# Minibinder edits against a BrnT family toxin

The target was a bacterial BrnT family toxin.

Target sequence: MDFEWDENKRLRNLDKHNIDFAVATEVFQDQERIETEDTREDYGEERIQVIGMAKPGILFVVYTERNSGNSYRLISARRANRKERAIYNSMLGQ

Starting binder: SKKERKKRIKRIAKYFRDVAEKYVVDEETKEEVKKLIKERAEKEDNIREATLFFARLVKEGVQGEPDPNQRSLLIQLASKMAKKLIAQ

Structure prediction before any mutation:
Amino acid sequence: MDFEWDENKRLRNLDKHNIDFAVATEVFQDQERIETEDTREDYGEERIQVIGMAKPGILFVVYTERNSGNSYRLISARRANRKERAIYNSMLGQ
Amino acid sequence: SKKERKKRIKRIAKYFRDVAEKYVVDEETKEEVKKLIKERAEKEDNIREATLFFARLVKEGVQGEPDPNQRSLLIQLASKMAKKLIAQ
Repeated sequence: MDFEWDENKRLRNLDKHNIDFAVATEVFQDQERIETEDTREDYGEERIQVIGMAKPGILFVVYTERNSGNSYRLISARRANRKERAIYNSMLGQ
Repeated sequence: SKKERKKRIKRIAKYFRDVAEKYVVDEETKEEVKKLIKERAEKEDNIREATLFFARLVKEGVQGEPDPNQRSLLIQLASKMAKKLIAQ
């Protein structure tokens, strides 16, 4: 899987959330990740929200598919909040 | 065996009742979902059919969650766990 992003967005995201997009790509190796479509706005493209494990912990990542599904473009990444972690943890131990 | 299927269905039913207890907002809906899961678990012996029924009830129950992102995550949680529990 190839990953891409806007470099200016990566730097702003790192400054705001202390999460590097390069590290955030680790969530896609997590088989227990939960994905859902982001329908909050009409973005002109499908955006996908994912909750998954990475080295810093459980992350909330927004991405879109490009190149006919052969690459993922990262839009934002942050640590999951308490409600999101509770949902993710509801799968563990099953 | 028939005994192990019933035990497994009861375990799966408990999981989905616990999810309903934690995530269904409306108290009346929560208690109805938990009751229906328990009743179906006692008479069903098909693991796949029971599990899909429990997941459907939880998905319907979480429709009362006002945050659409939280609601969508809960629906995906129920679907993913149903697939996992059926595959065991």

All structures and changes in binding described here were predicted, not measured.

## Mutant 1: Q70->W + K84->Y

In binder helix 4, Q70 lay against target K83 and I87, while K84 formed a salt bridge with target E32 and hydrogen-bonded to the Q94 backbone. With Q70->W + K84->Y applied, binding was predicted to drop sharply. No reliable complex emerged. Crowding by tryptophan or loss of the salt bridge could have been responsible, but the edits were not separated.

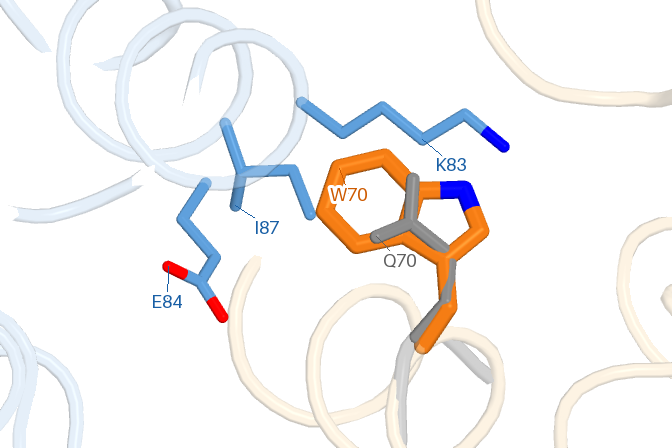
Q70->W laid onto the template's pose, with the old side chain gray, the new one orange, and target K83, E84 and I87 blue. These views use one predicted model apiece and draw its polar contacts as dashes; the text counts only contacts that most of the models share.

## Mutant 2: L73->R

Binder L73, in helix 4, touched target T36, I51 and I87. Model output for L73->R showed severely impaired binding. The binder could not be placed with confidence, perhaps because a charged group was costly to bury in this largely nonpolar patch.

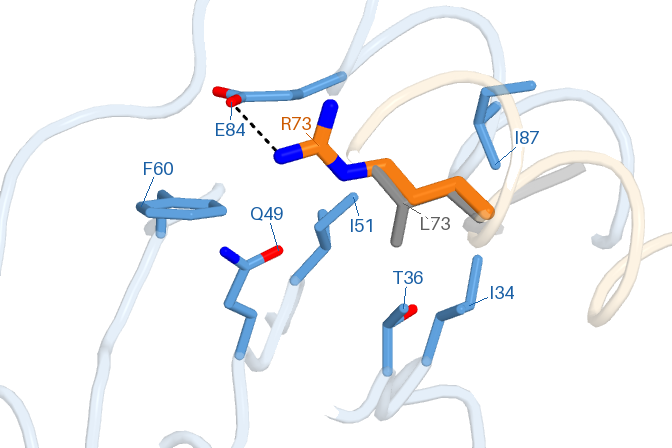
L73->R among target residues including T36, I51 and I87.

## Mutant 3: K80->N

From binder helix 4, K80 hydrogen-bonded to the target backbone at Q31 and R33 and rested against E32 and M91. The K80->N mutant was expected to bind far less strongly. Its pose was uncertain. Asparagine was probably too short to reach the same backbone carbonyls.

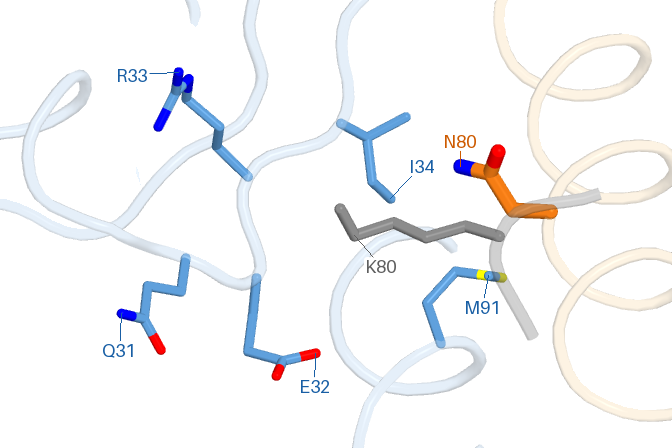
K80->N beside target Q31, E32, R33 and M91.

## Mutant 4: L74->I

Binder L74, also in helix 4, contacted target I87. In our computational screen, L74->I was predicted to weaken binding greatly. No dependable contacts were available to explain so large an effect. Isoleucine branches closer to the backbone and may have fitted this helical position poorly.

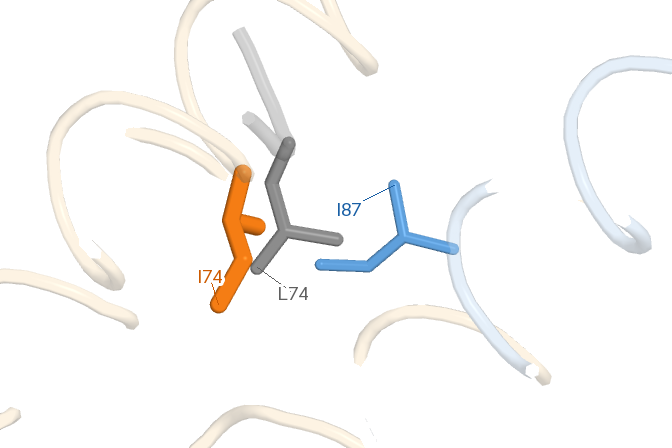
L74->I next to target I87.

## Mutant 5: N69->T

In binder helix 4, N69 touched target R40 and hydrogen-bonded to Q49. Against the template, the best design so far, the predicted binding of N69->T was judged far better. Threonine contacted target F60 instead, and its methyl group plausibly suited the aromatic surface better than an amide did. This mutant became the template.

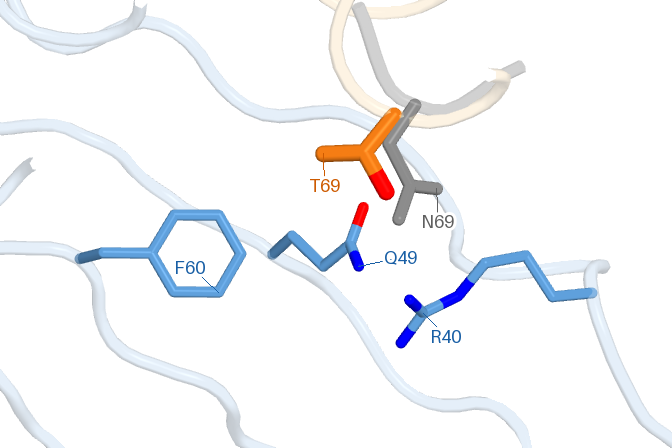
N69->T with target R40, Q49 and F60.

## Mutant 6: K22->M

K22, in binder helix 1, only grazed target A86 and S90. With K22->M applied, computed binding fell steeply. The model found no convincing pose, and the marginal contacts of the lysine did not explain the loss.

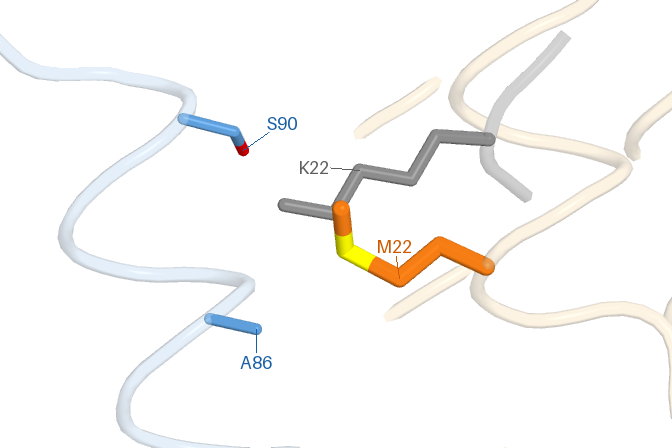
K22->M near target A86 and S90.

## Mutant 7: K80->F

This edit replaced the binder lysine that reached the backbone of target Q31 and R33. According to the model, the K80->F mutant probably bound much more weakly. Its placement was unresolved. A phenyl ring cannot donate those hydrogen bonds, which, alongside mutant 3, suggested that the position needed both reach and a donor.

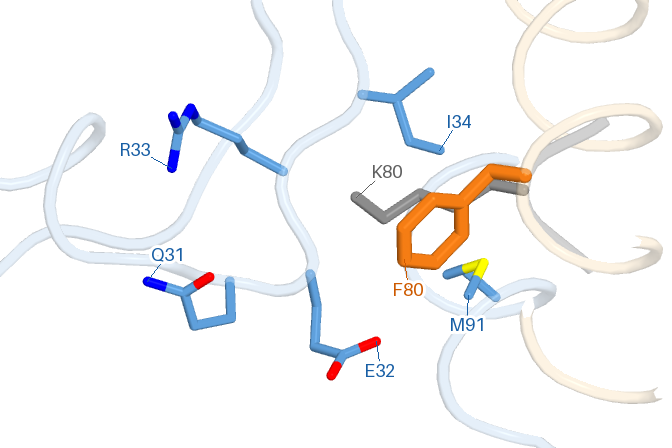
K80->F laid onto the template's pose beside target Q31, E32, R33 and M91.

## Mutant 8: Q76->S

Q76, in binder helix 4, leaned on T36 in a target strand. In our screen, Q76->S was predicted to strengthen binding. Serine hydrogen-bonded to target T36 and the E35 backbone, so a short hydroxyl side chain seemed to match the gap between helix and strand. Binder K80 also gained contact with target R33, while binder S72 lost its hydrogen bond to T36. The edit was carried forward.

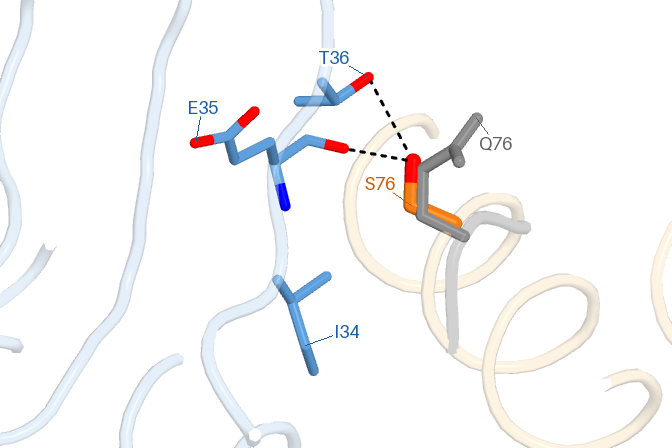
Q76->S alongside target I34, E35 and T36.

## Mutant 9: L77->R

Binder L77, in helix 4, sat among target I34, I87, S90 and M91. Compared with the template, L77->R was judged far worse in predicted binding. It gave no trustworthy pose, probably because these mostly hydrophobic neighbours offered nothing to offset a buried charge.

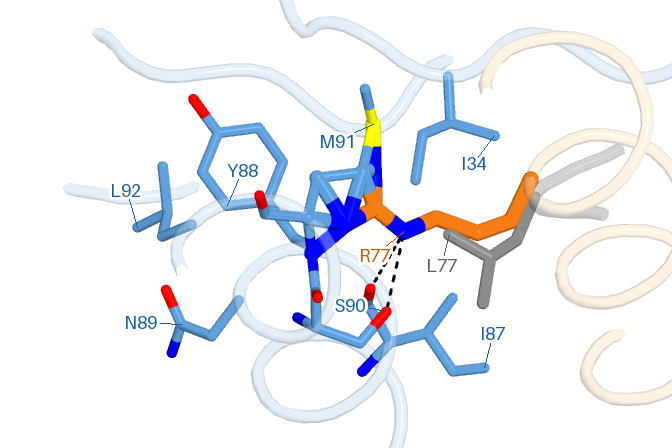
L77->R among target residues including I34, I87, S90 and M91.

## Mutant 10: S72->G

Binder S72, in helix 4, still touched target T36, though without its former hydrogen bond. With S72->G applied, modelled binding went up. Glycine hardly met T36, but binder T69 gained contact with target Q49, as did binder L73 with target I34. Binder K80 no longer packed against target R33. Removing the side chain may have let the helix settle closer, outweighing glycine's usual cost in a helix. The edit joined the template.

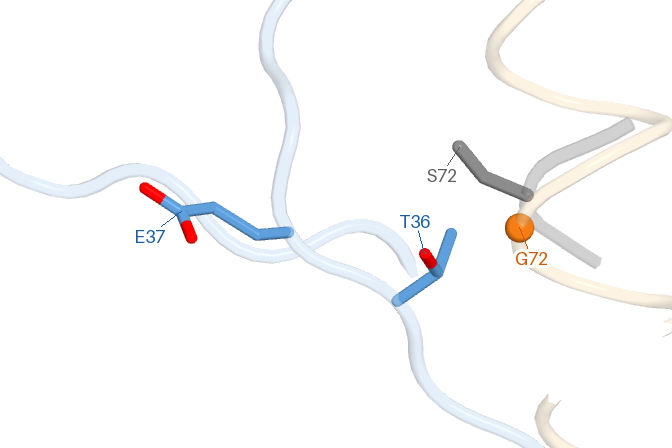
S72->G near target T36 and E37.

## Mutant 11: K84->R

Binder K84 held its salt bridge with target E32. Model output for K84->R showed essentially unaltered binding. Arginine kept the bridge and added a hydrogen bond to the target M91 backbone, suggesting that the shared positive charge mattered more than the extra bond. The template kept lysine.

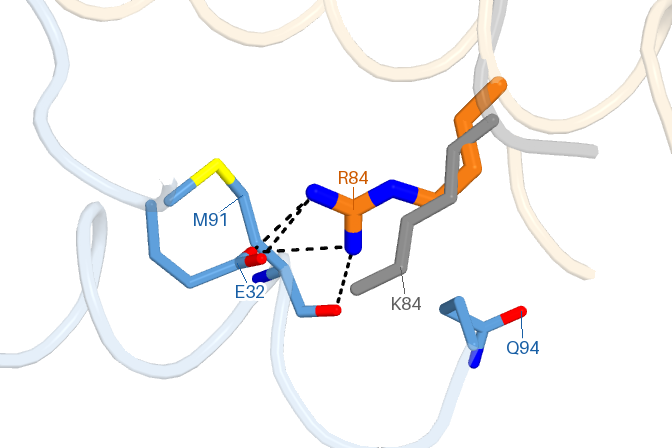
K84->R with target E32, M91 and Q94.

## Mutant 12: Y23->H + Q70->I

Y23, in binder helix 1, touched target I87 and hydrogen-bonded to S90 and the backbone of A86 and I87. Binder Q70 lay against target K83 and I87. The Y23->H + Q70->I mutant was expected to bind more strongly.

Histidine lost the backbone bonds but kept the one to S90 and rested against A86 and I87. Isoleucine kept glutamine's partners, possibly matching their hydrocarbon surfaces better. Binder Y15 lost contact with target Q94. Neither edit could be credited alone, and both entered the template.

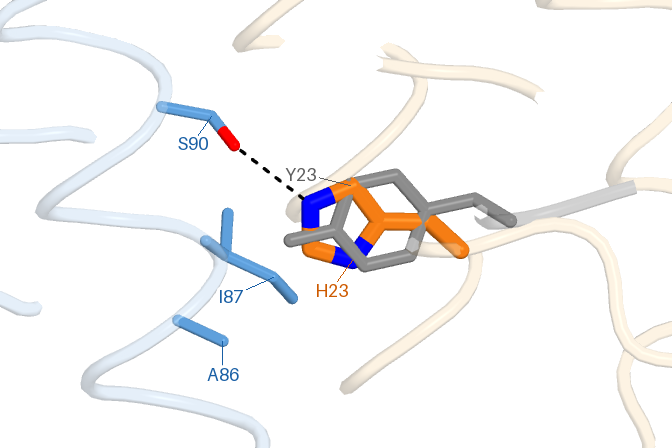
Y23->H beside target A86, I87 and S90.

## Mutant 13: L77->R

In the updated template, binder L77 still contacted target I34, I87, S90 and M91. In our screen, L77->R was again predicted to weaken binding greatly. This time a pose was obtained, in which arginine touched I34, I87 and S90, but both it and binder K80 had lost M91. This supported the inference that the patch accommodated charge poorly.

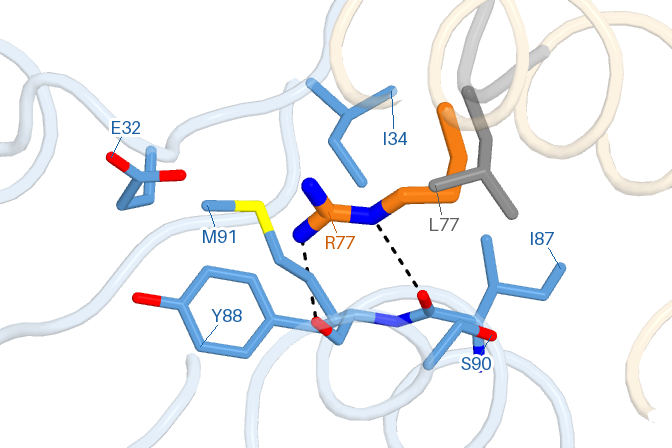
L77->R with target E32, I34, I87, S90 and M91.

## Mutant 14: L73->F

Binder L73 now touched target I34, T36, I51 and I87. Against the template, the computed binding of L73->F was judged about equivalent. The ring kept those neighbours and also reached target E35, Q49, V50 and F60. Leucine apparently supplied enough hydrophobic burial already, and it was retained.

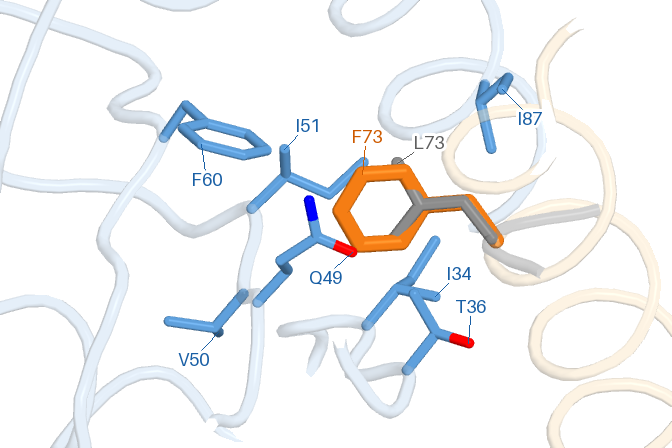
L73->F among target residues including I34, I51, F60 and I87.

## Mutant 15: I70->H + L77->F

Binder I70 contacted target K83 and I87, and binder L77 contacted target I34, I87, S90 and M91. With I70->H + L77->F applied, predicted binding went down. Histidine touched target K83 and E84, phenylalanine kept I34, S90 and M91, and binder H23 gained a hydrogen bond to K83. Both edited positions had lost I87, a plausible cause, although their individual effects were unknown.

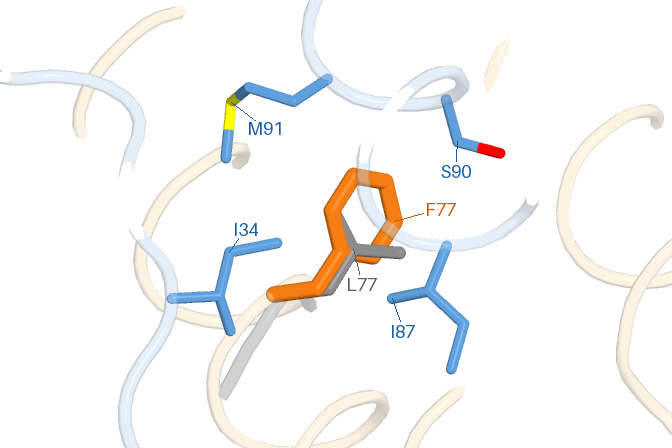
L77->F beside target I34, I87, S90 and M91.

## Mutant 16: L73->M

Binder L73 remained against target I34, T36, I51 and I87. In the model, the L73->M mutant probably bound about as strongly as the template. Methionine reached the same wider set of neighbours as phenylalanine, suggesting that nonpolar character mattered more here than exact shape. The edit was not kept.

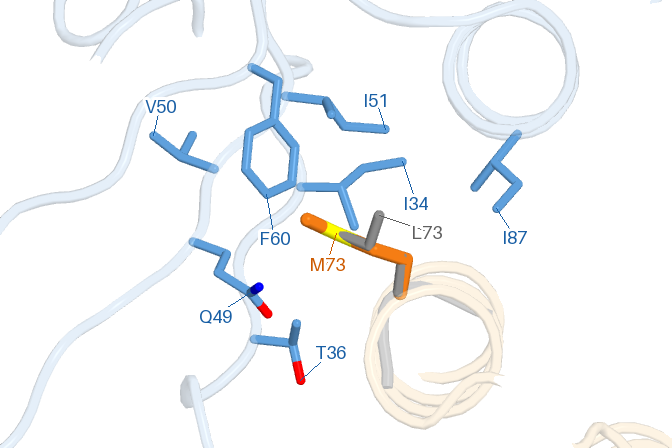
L73->M among target residues including I34, I51, F60 and I87.

## The final design and what the predictions favored

Mutant 12 was the best overall, carrying Y23->H + N69->T + Q70->I + S72->G + Q76->S. Its predicted binding was far better than that of the starting binder.

Final binder: SKKERKKRIKRIAKYFRDVAEKHVVDEETKEEVKKLIKERAEKEDNIREATLFFARLVKEGVQGEPDPTIRGLLISLASKMAKKLIAQ

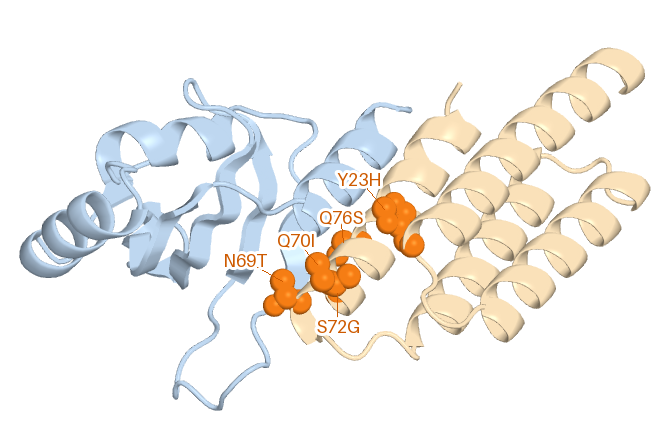
The final complex, with the target pale blue, the binder pale orange, and side chains that differ from the start as orange spheres.

The predictions favored a hydrophobic face on binder helix 4, with I70, L73, L74, L77 and M81 covering target I34, I51, I87 and M91. Position 73 accepted leucine, phenylalanine or methionine, while leucine was the best residue tried at 74 and 77. Facing the target's strands, small residues were preferred: threonine at 69, glycine at 72, and serine at 76, which hydrogen-bonded to the target E35 backbone.

Around this core, the predictions favored a long hydrogen-bond donor at binder position 80 for the target backbone at Q31 and R33, and lysine or arginine at 84 opposite target E32. From binder helix 1, Y15 and H23 hydrogen-bonded to target S90, although H23 was tested only together with I70.

The models disfavored arginine at binder positions 73 and 77, isoleucine at 74, asparagine or phenylalanine at 80 and, for unclear reasons, methionine at 22. Q70->W + K84->Y and I70->H + L77->F were disfavored as pairs. Reaching more of the target did not by itself improve predicted binding.